Researcher: The site has a lone loop aspartate among residues that otherwise lie in strands. The target is a clan AA aspartic protease from a Chloroflexota bacterium, possibly just one domain: MEGVVGSDLEAGFALTLCGPSGIIREVDVIVDTGFSGYLTNPPGLASALALPQQGIGESLLAYGRITHFPYFAGGVMWDDHYLAIEIDAAETTPLVGMRLLHGYRLCADVYDGGRLTIERLP

The starting nanobody, numbered sequentially rather than by an antibody scheme, is: EVQLVESGGGLVQAGGSLRLFCAASGFTFSDYQMAWLRQAPGKRREWVALIGKKGGTAYADSVKDRFTISRDNAKNTVSLQMNSLKPEDTAIYFCARIGKGWGELWGQGTQVTVSS

Predicted complex (target, then binder):
């Protein structure tokens, strides 16, 4: 899979998301190696895809604060394979986490217009 | 100028087979993922089958092991082989190009009717 590093130095690519009601969207996502989950969606995108909520997750923030976030069931076409995954609600551009990148080599030329590649490991 | 034209729909008996075709024009076909969607009377449109740029496939649970999606990048076509058809498969079937556009792009559809 291939993408590009933008002028804000974020490494992005296009990912196809599937909802249960026949909604299929290609969305721009950002790689976040600090995120250990699969994928985040802003609440507006999760609603637009009609994703069913699966539960409420917890995350530990600074100073011992705990925050709660809904998570949803959704599908993605990941490297030409369909995967059923958990999608966490977050108020950001959709983020791809390390759980989705598992088994892949991530390479980015970190400058404006640099190449992003995500290749399956042997 | 971008066009998707579905064909191959018709009336078929339950347990029968049918093959749908989609002809694509006006864009670089090999750059896009493609899908088949369907809409039954009184129901929401649902995805049926998805095919990736490299030929990886996904199916809705309701059609898994009965339907097969395929693509021919040389002919700019997507096909849907439908086997063991059931009355609940009765719907208008749409070929769709997956993209980031301001809306979904799909054709006019082709009617499939499965009689008992």
């Amino acid at each position: 899979m291939e993408g590009v590093v933008g002028s804000d130095l974020e490494a992005g690519f296009a990912l196809t998301l599937c909802g249960p009601s026949g909604i299929i969207r290609e969305v721009d996502v950002i790689v976040d190696t600090g995120f250990s989950g699969y994928l985040t969606n802003p609440p507006g995108l999760a609603s637009a895809l009609a994703l069913p909520q699966q539960g409420i997750g917890e995350s530990l923030l600074a100073y011992g604060r705990i925050t709660h976030f809904p998570y949803f069931a959704g599908g993605v076409m990941w490297d030409d394979h369909y995967l059923a995954i958990e999608i966490d609600a977050a108020e950001t551009t959709p983020l791809v986490g390390m759980r989705l990148l598992h088994g892949y080599r991530l390479c980015a030329d970190v400058y404006d217009g640099g190449r992003l590649t995500i290749e399956r490991l042997p | 100028e971008v066009q998707l034209v579905e064909s191959g729909g018709g009336l078929v008996q339950a347990g029968g087979s049918l093959r749908l075709f989609c002809a694509a024009s006006g864009f670089t076909f090999s750059d896009y993922q493609m899908a088949w969607l369907r809409q039954a009377p009184g129901k929401r449109r649902e995805w049926v089958a998805l095919i990736g740029k490299k030929g990886g496939t996904a199916y809705a649970d309701s059609v898994k092991d009965r339907f097969t999606i395929s693509r021919d990048n040389a002919k700019n076509t997507v096909s849907l082989q439908m086997n063991s058809l059931k009355p609940e498969d009765t719907a208008i079937y749409f070929c769709a190009r997956i993209g980031k556009g301001w809306g979904e792009l799909w054709g006019q559809g082709t009617q499939v009717t499965v009689s008992s």

Modeller: All structures and binding effects here are predictions; none is measured. The nanobody's CDR2 backbone hydrogen-bonds to that aspartate, the target's Asp80. Its framework Trp47 rests against the target's Gly22 and Ile24, and Lys100 in CDR3 forms a salt bridge with the target's Asp28. Each trial is compared with the template, the best design so far.

Researcher: What happens with tyrosine in place of Gly52 and asparagine in place of Gly56, both in CDR2?

Modeller: The predicted effect is strongly negative. In the template, Gly52 grazes the target's Met77 and Asp80, and the Gly56 backbone bonds to Asp80. The variant has no reliable placement, perhaps because this turn lacks room for side chains.

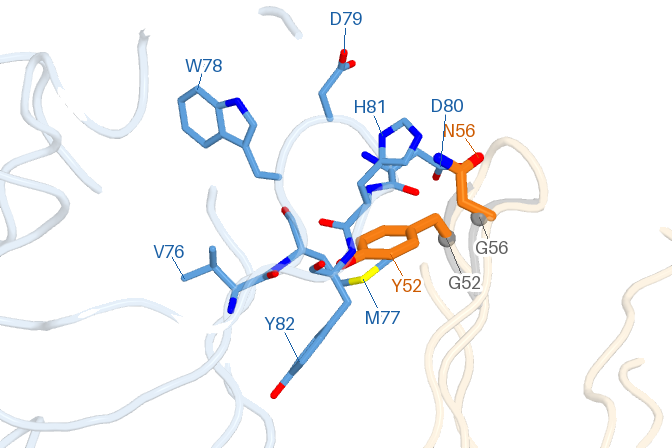
Tyr52 and Asn56 are overlaid on the earlier pose near the target's Met77 and Asp80, with old side chains gray, new ones orange and target residues blue. Each close-up shows one of several predicted models, with close polar atoms joined by dashes; the discussion ignores those that don't recur across predictions.

Researcher: And asparagine in place of Gly55, with glycine in place of Ala58?

Modeller: That is a better predicted binder and becomes the template. Asn55 keeps the backbone bond to the target's Asp80, while Gly58 gives up most of alanine's contact with the target's Tyr82. Less bulk might let CDR2 settle, but neither mutation is isolated.

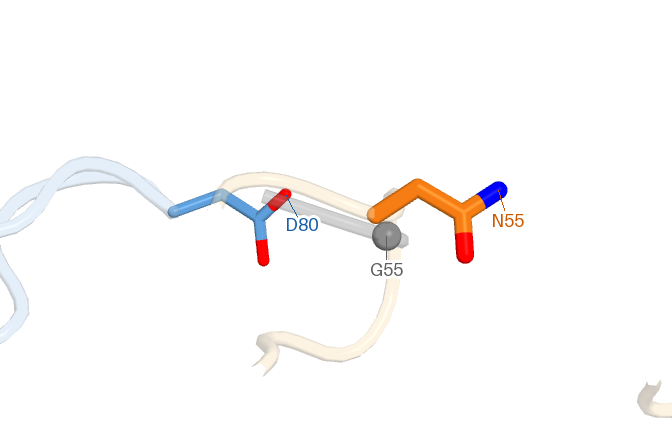
Asparagine replaces Gly55 beside the target's Asp80.

Researcher: What about valine in place of Leu50, serine in place of Asn55 and, in CDR3, valine in place of Ile98?

Modeller: The calculation favors these, and all carry forward. Val50 leaves the target's Tyr82 but still meets its Ile24 and Met77. Val98 stays against the target's Thr16 and Ile24, and Ser55 retains the backbone bond. Framework Glu46 now reaches the target's Gly22, suggesting that shorter side chains allow a closer approach.

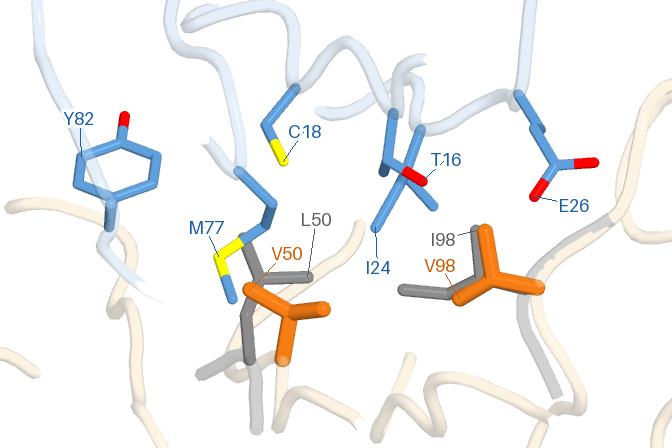
Valines replace Leu50 and Ile98 near the target's Thr16, Ile24 and Met77.

Researcher: Suppose we put aspartate in place of Gly52 and histidine in place of Gly56?

Modeller: The pair is computed to be very unfavorable. The glycines sit by the target's Asp80, whereas the variant's position is uncertain. Crowding is plausible, and Asp52 could add charge repulsion.

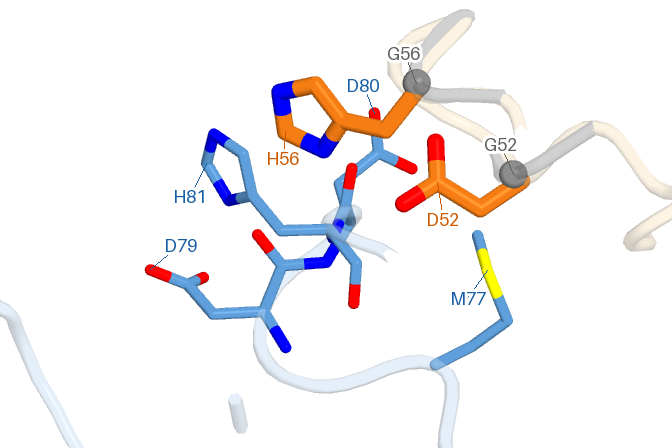
Asp52 and His56 are overlaid on the earlier pose near the target's Met77 and Asp80.

Researcher: How about glutamate in place of Ile51, proline in place of Val98 and alanine in place of Gly99?

Modeller: This is a much poorer predicted binder. Position 51 still skims the target's Met77, and Pro98 keeps valine's partners. However, Ala99 loses glycine's backbone-to-backbone hydrogen bond with the target's Glu26, and framework contacts with its Gly22, Ile23 and Ile24 drop away. CDR3 may sit less well along that strand.

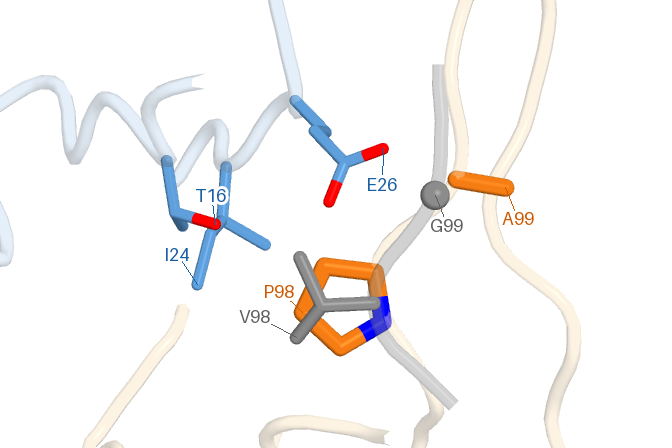
Pro98 and Ala99 replace valine and glycine near the target's Thr16, Ile24 and Glu26.

Researcher: And alanine in place of both Gly56 and Val98?

Modeller: The calculation strongly disfavors that. Ala56 keeps its bond to the target's Asp80 and adds packing, but Ala98 scarcely reaches the target's Thr16 and Ile24. The binder's Val50 also loses Ile24, so thinner hydrophobic cover may contribute.

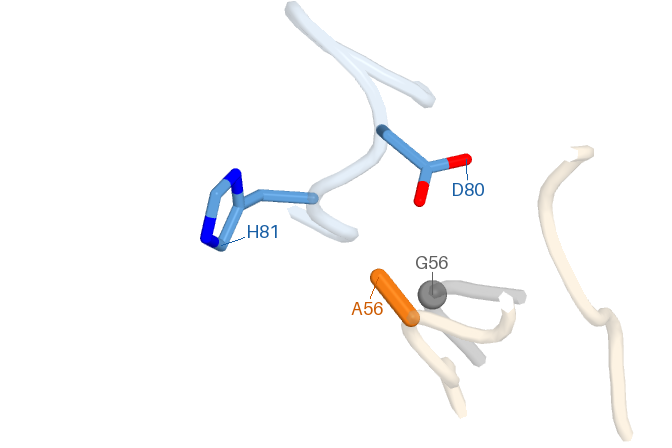
Alanine replaces Gly56 beside the target's Asp80 and His81.

Researcher: What does alanine in place of Thr57 do, with glutamate in place of Gly101?

Modeller: The predicted effect is positive, giving a new template. Position 57 only brushes the target's Tyr82 either way, and 101 has no stable partner, so any benefit seems indirect. The binder's Val98 and Trp102 gain contact with the target's Arg25 and Ile24 respectively, though Trp47 loses its Ile23 contact.

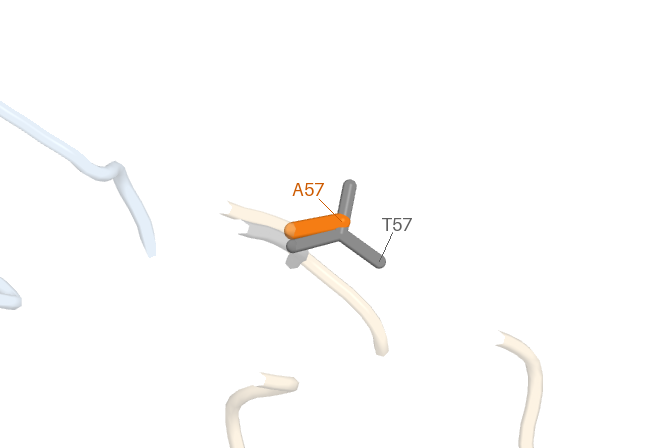
Alanine replaces Thr57, with no target residue close enough to draw.

Researcher: What about leucine in place of Ala35 in CDR1, and threonine in place of Val50?

Modeller: Together they are predicted to be very harmful. Ala35 lies just within reach of the target's Ile24, and Val50 covers its Ile24 and Met77. The variant cannot be placed with confidence; extra bulk or a hydroxyl could disturb this nonpolar patch.

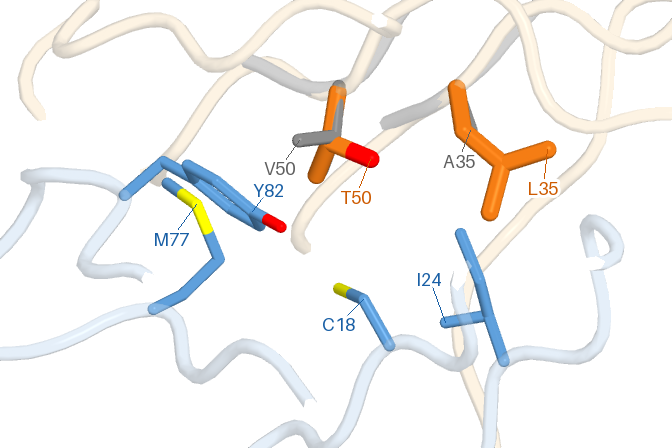
Leu35 and Thr50 replace alanine and valine near the target's Ile24 and Met77.

Researcher: And proline in place of Gly56, with phenylalanine in place of Tyr59?

Modeller: The predicted effect is large and negative. Position 59 remains marginal to the target's Tyr82, but the backbone bonds from 55 and 56 to its Asp80 vanish. Proline has no amide hydrogen to donate and may distort the turn. New contacts from the binder's Trp102 do not compensate.

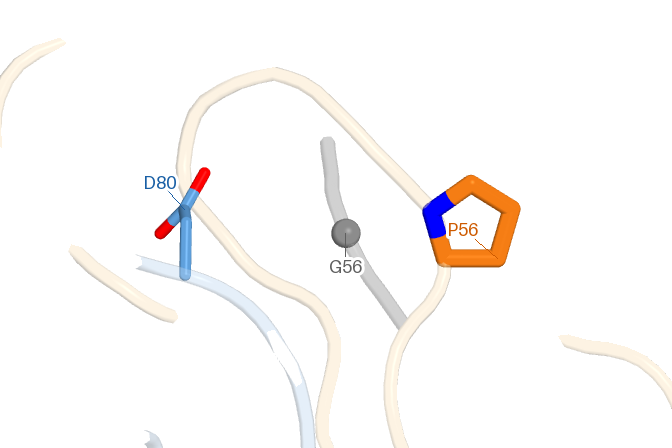
Proline replaces Gly56 near the target's Asp80.

Researcher: How does arginine in place of Ser55 fare, with threonine in place of Val98?

Modeller: It is a poorer predicted binder. Arg55 keeps the backbone bond to the target's Asp80 without adding a salt bridge. Thr98, valine-sized but polar, loses the target's Arg25 and hardly meets its Thr16 and Ile24, which may be the cost.

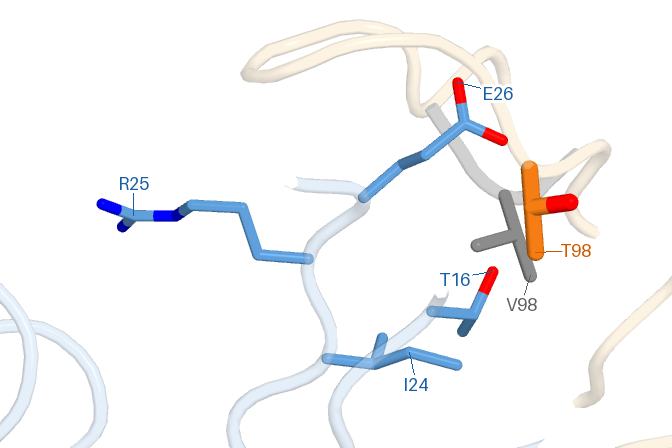
Threonine replaces Val98 near the target's Thr16, Ile24 and Arg25.

Researcher: In CDR1, what about phenylalanine in place of Gln33 and proline in place of Ala35?

Modeller: These are computed to be highly unfavorable. Phe33 still meets the target's Met77 and trades glutamine's hydrogen bond to its Thr16 for packing. Pro35 presses more closely on the target's Ile24. The contacts do not explain the size of the drop, though proline could strain the nanobody's own strand.

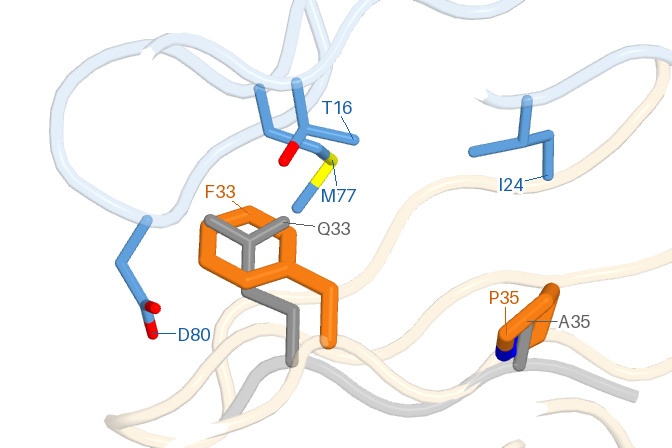
Phe33 and Pro35 replace glutamine and alanine near the target's Thr16, Ile24 and Met77.

Researcher: And isoleucine in place of Gly52, with tyrosine in place of Ser55?

Modeller: That is heavily disfavored by the calculation. No dependable pose replaces the template's arrangement around the target's Asp80. Aromatic, acidic and aliphatic residues at 52 all accompany this result, which suggests limited space, although each comes with another mutation.

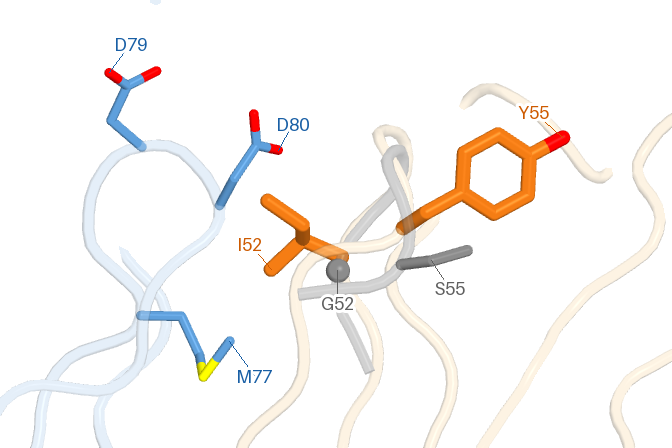
Ile52 and Tyr55 replace glycine and serine near the target's Met77 and Asp80.

Researcher: Suppose we restore leucine in place of Val50, alanine in place of Gly58 and isoleucine in place of Val98?

Modeller: The result is a far poorer predicted binder. Ala58 regains the target's Tyr82, but Leu50 loses its Ile24, and Ile98 loses its Thr16 and Arg25. Framework Glu46 also leaves the target's Gly22. The larger side chains may prop the surfaces apart.

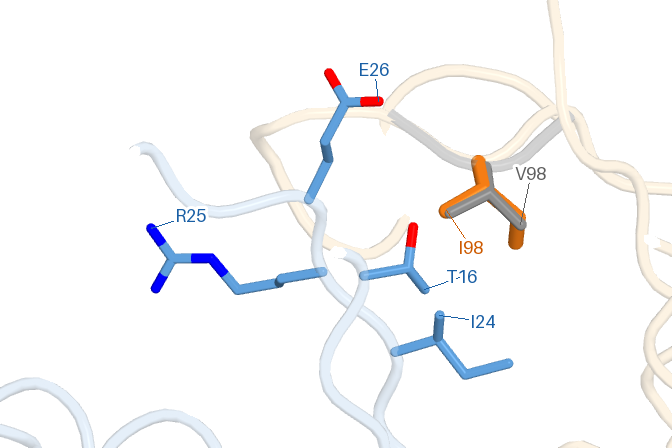
Isoleucine replaces Val98 near the target's Thr16, Ile24 and Arg25.

Researcher: What about isoleucine in place of Gln33 and, in CDR3, valine in place of Glu104?

Modeller: They are predicted to be helpful, and both join the template. Ile33 gives up the hydrogen bond to the target's Thr16 but stays on its Met77, a suitable nonpolar partner. Position 104 has no lasting contact before or after. The binder's Trp47 and Trp102 pick up the target's Ile23 and Gly22 respectively, hinting at better seating.

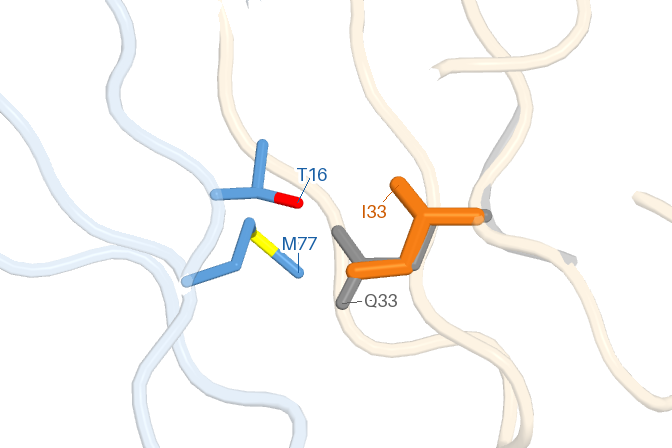
Isoleucine replaces Gln33 near the target's Thr16 and Met77.

Researcher: And leucine in place of Val50, valine in place of Gly58 and glutamate in place of Val104?

Modeller: The calculation disfavors them by a wide margin. Leu50 keeps valine's partners, Glu104 stays clear of the target, and Val58 now packs against the target's Met77 and Tyr82. Yet the binder's Trp47 loses the target's Cys18 and its backbone pairing with the target's Gly22. Bulk in CDR2 may lift the framework away.

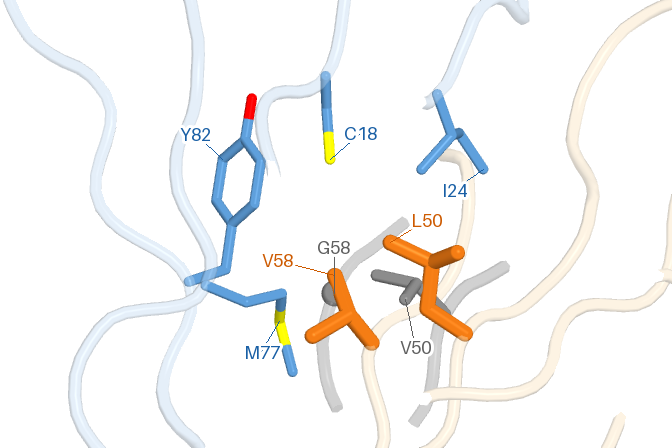
Leu50 and Val58 replace valine and glycine near the target's Ile24, Met77 and Tyr82.

Researcher: How about tryptophan in place of Gly99 and valine in place of Trp102?

Modeller: The predicted effect is sharply negative. Trp99 preserves the backbone bond with the target's Glu26. Val102 keeps the target's Ile23 and gains its Arg25, but loses its Gly22 and Ile24, probably because valine cannot span the strand as tryptophan does.

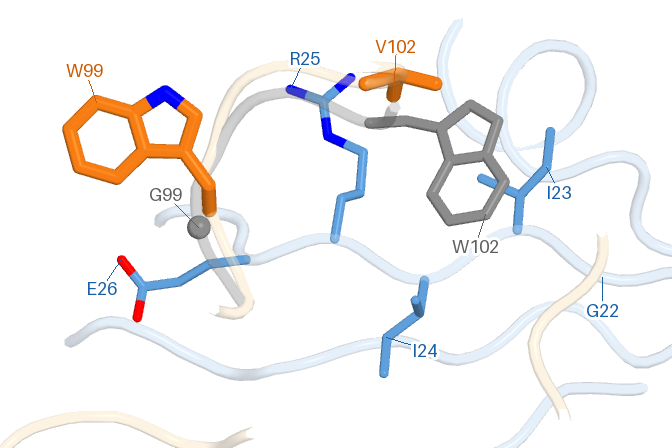
Trp99 and Val102 replace glycine and tryptophan along the target's Gly22 to Glu26.

Researcher: And valine in place of Ile51, threonine in place of Gly99 and leucine in place of Lys100?

Modeller: That set is predicted to be very harmful. Position 51 stays peripheral, and Thr99 still bonds to the target's Glu26. Leu100 lies against the target's Glu26 and Val27, but loses lysine's salt bridge to its Asp28 and backbone bond to its Arg25. The binder's Trp102 also sheds contacts. This acidic patch probably suits a positive charge.

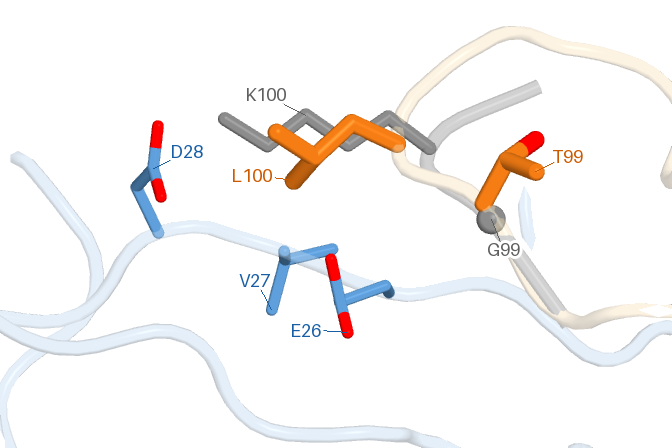
Thr99 and Leu100 replace glycine and lysine near the target's Glu26, Val27 and Asp28.

Researcher: Which design is best overall?

Modeller: The template that gains Ile33 and Val104, and also carries Val50, Ser55, Ala57, Gly58, Val98 and Glu101. It is a far better predicted binder than the start, with a confidently modelled interface: EVQLVESGGGLVQAGGSLRLFCAASGFTFSDYIMAWLRQAPGKRREWVAVIGKKSGAGYADSVKDRFTISRDNAKNTVSLQMNSLKPEDTAIYFCARVGKEWGVLWGQGTQVTVSS

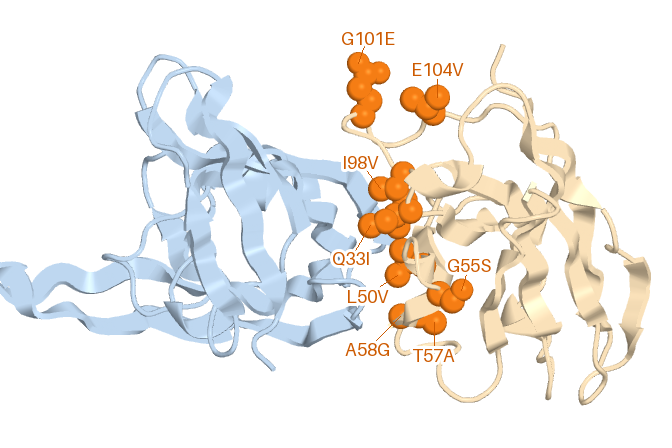
The final complex shows the target in pale blue, the binder in pale orange and side chains differing from the start as orange spheres.

Researcher: What does this target want from a binder?

Modeller: The predictions favor a CDR2 turn whose backbone, from 53 to 56, hydrogen-bonds to the target's Asp80, with glycines at 52, 56 and 58. They favor modest nonpolar side chains, Ile33, Val50 and Val98, over the target's Thr16, Ile24 and Met77. Trp47 and Trp102 cover the target's Gly22 to Ile24, Gly99 pairs with its Glu26 backbone, and Lys100 supplies the charge for its Asp28.

Because the mutations come in groups, single-position preferences remain inferences. The calculations argue against replacing those glycines, enlarging Ala35 or Val50, putting threonine at 50 or 98, and removing either Trp102 or the charge at 100.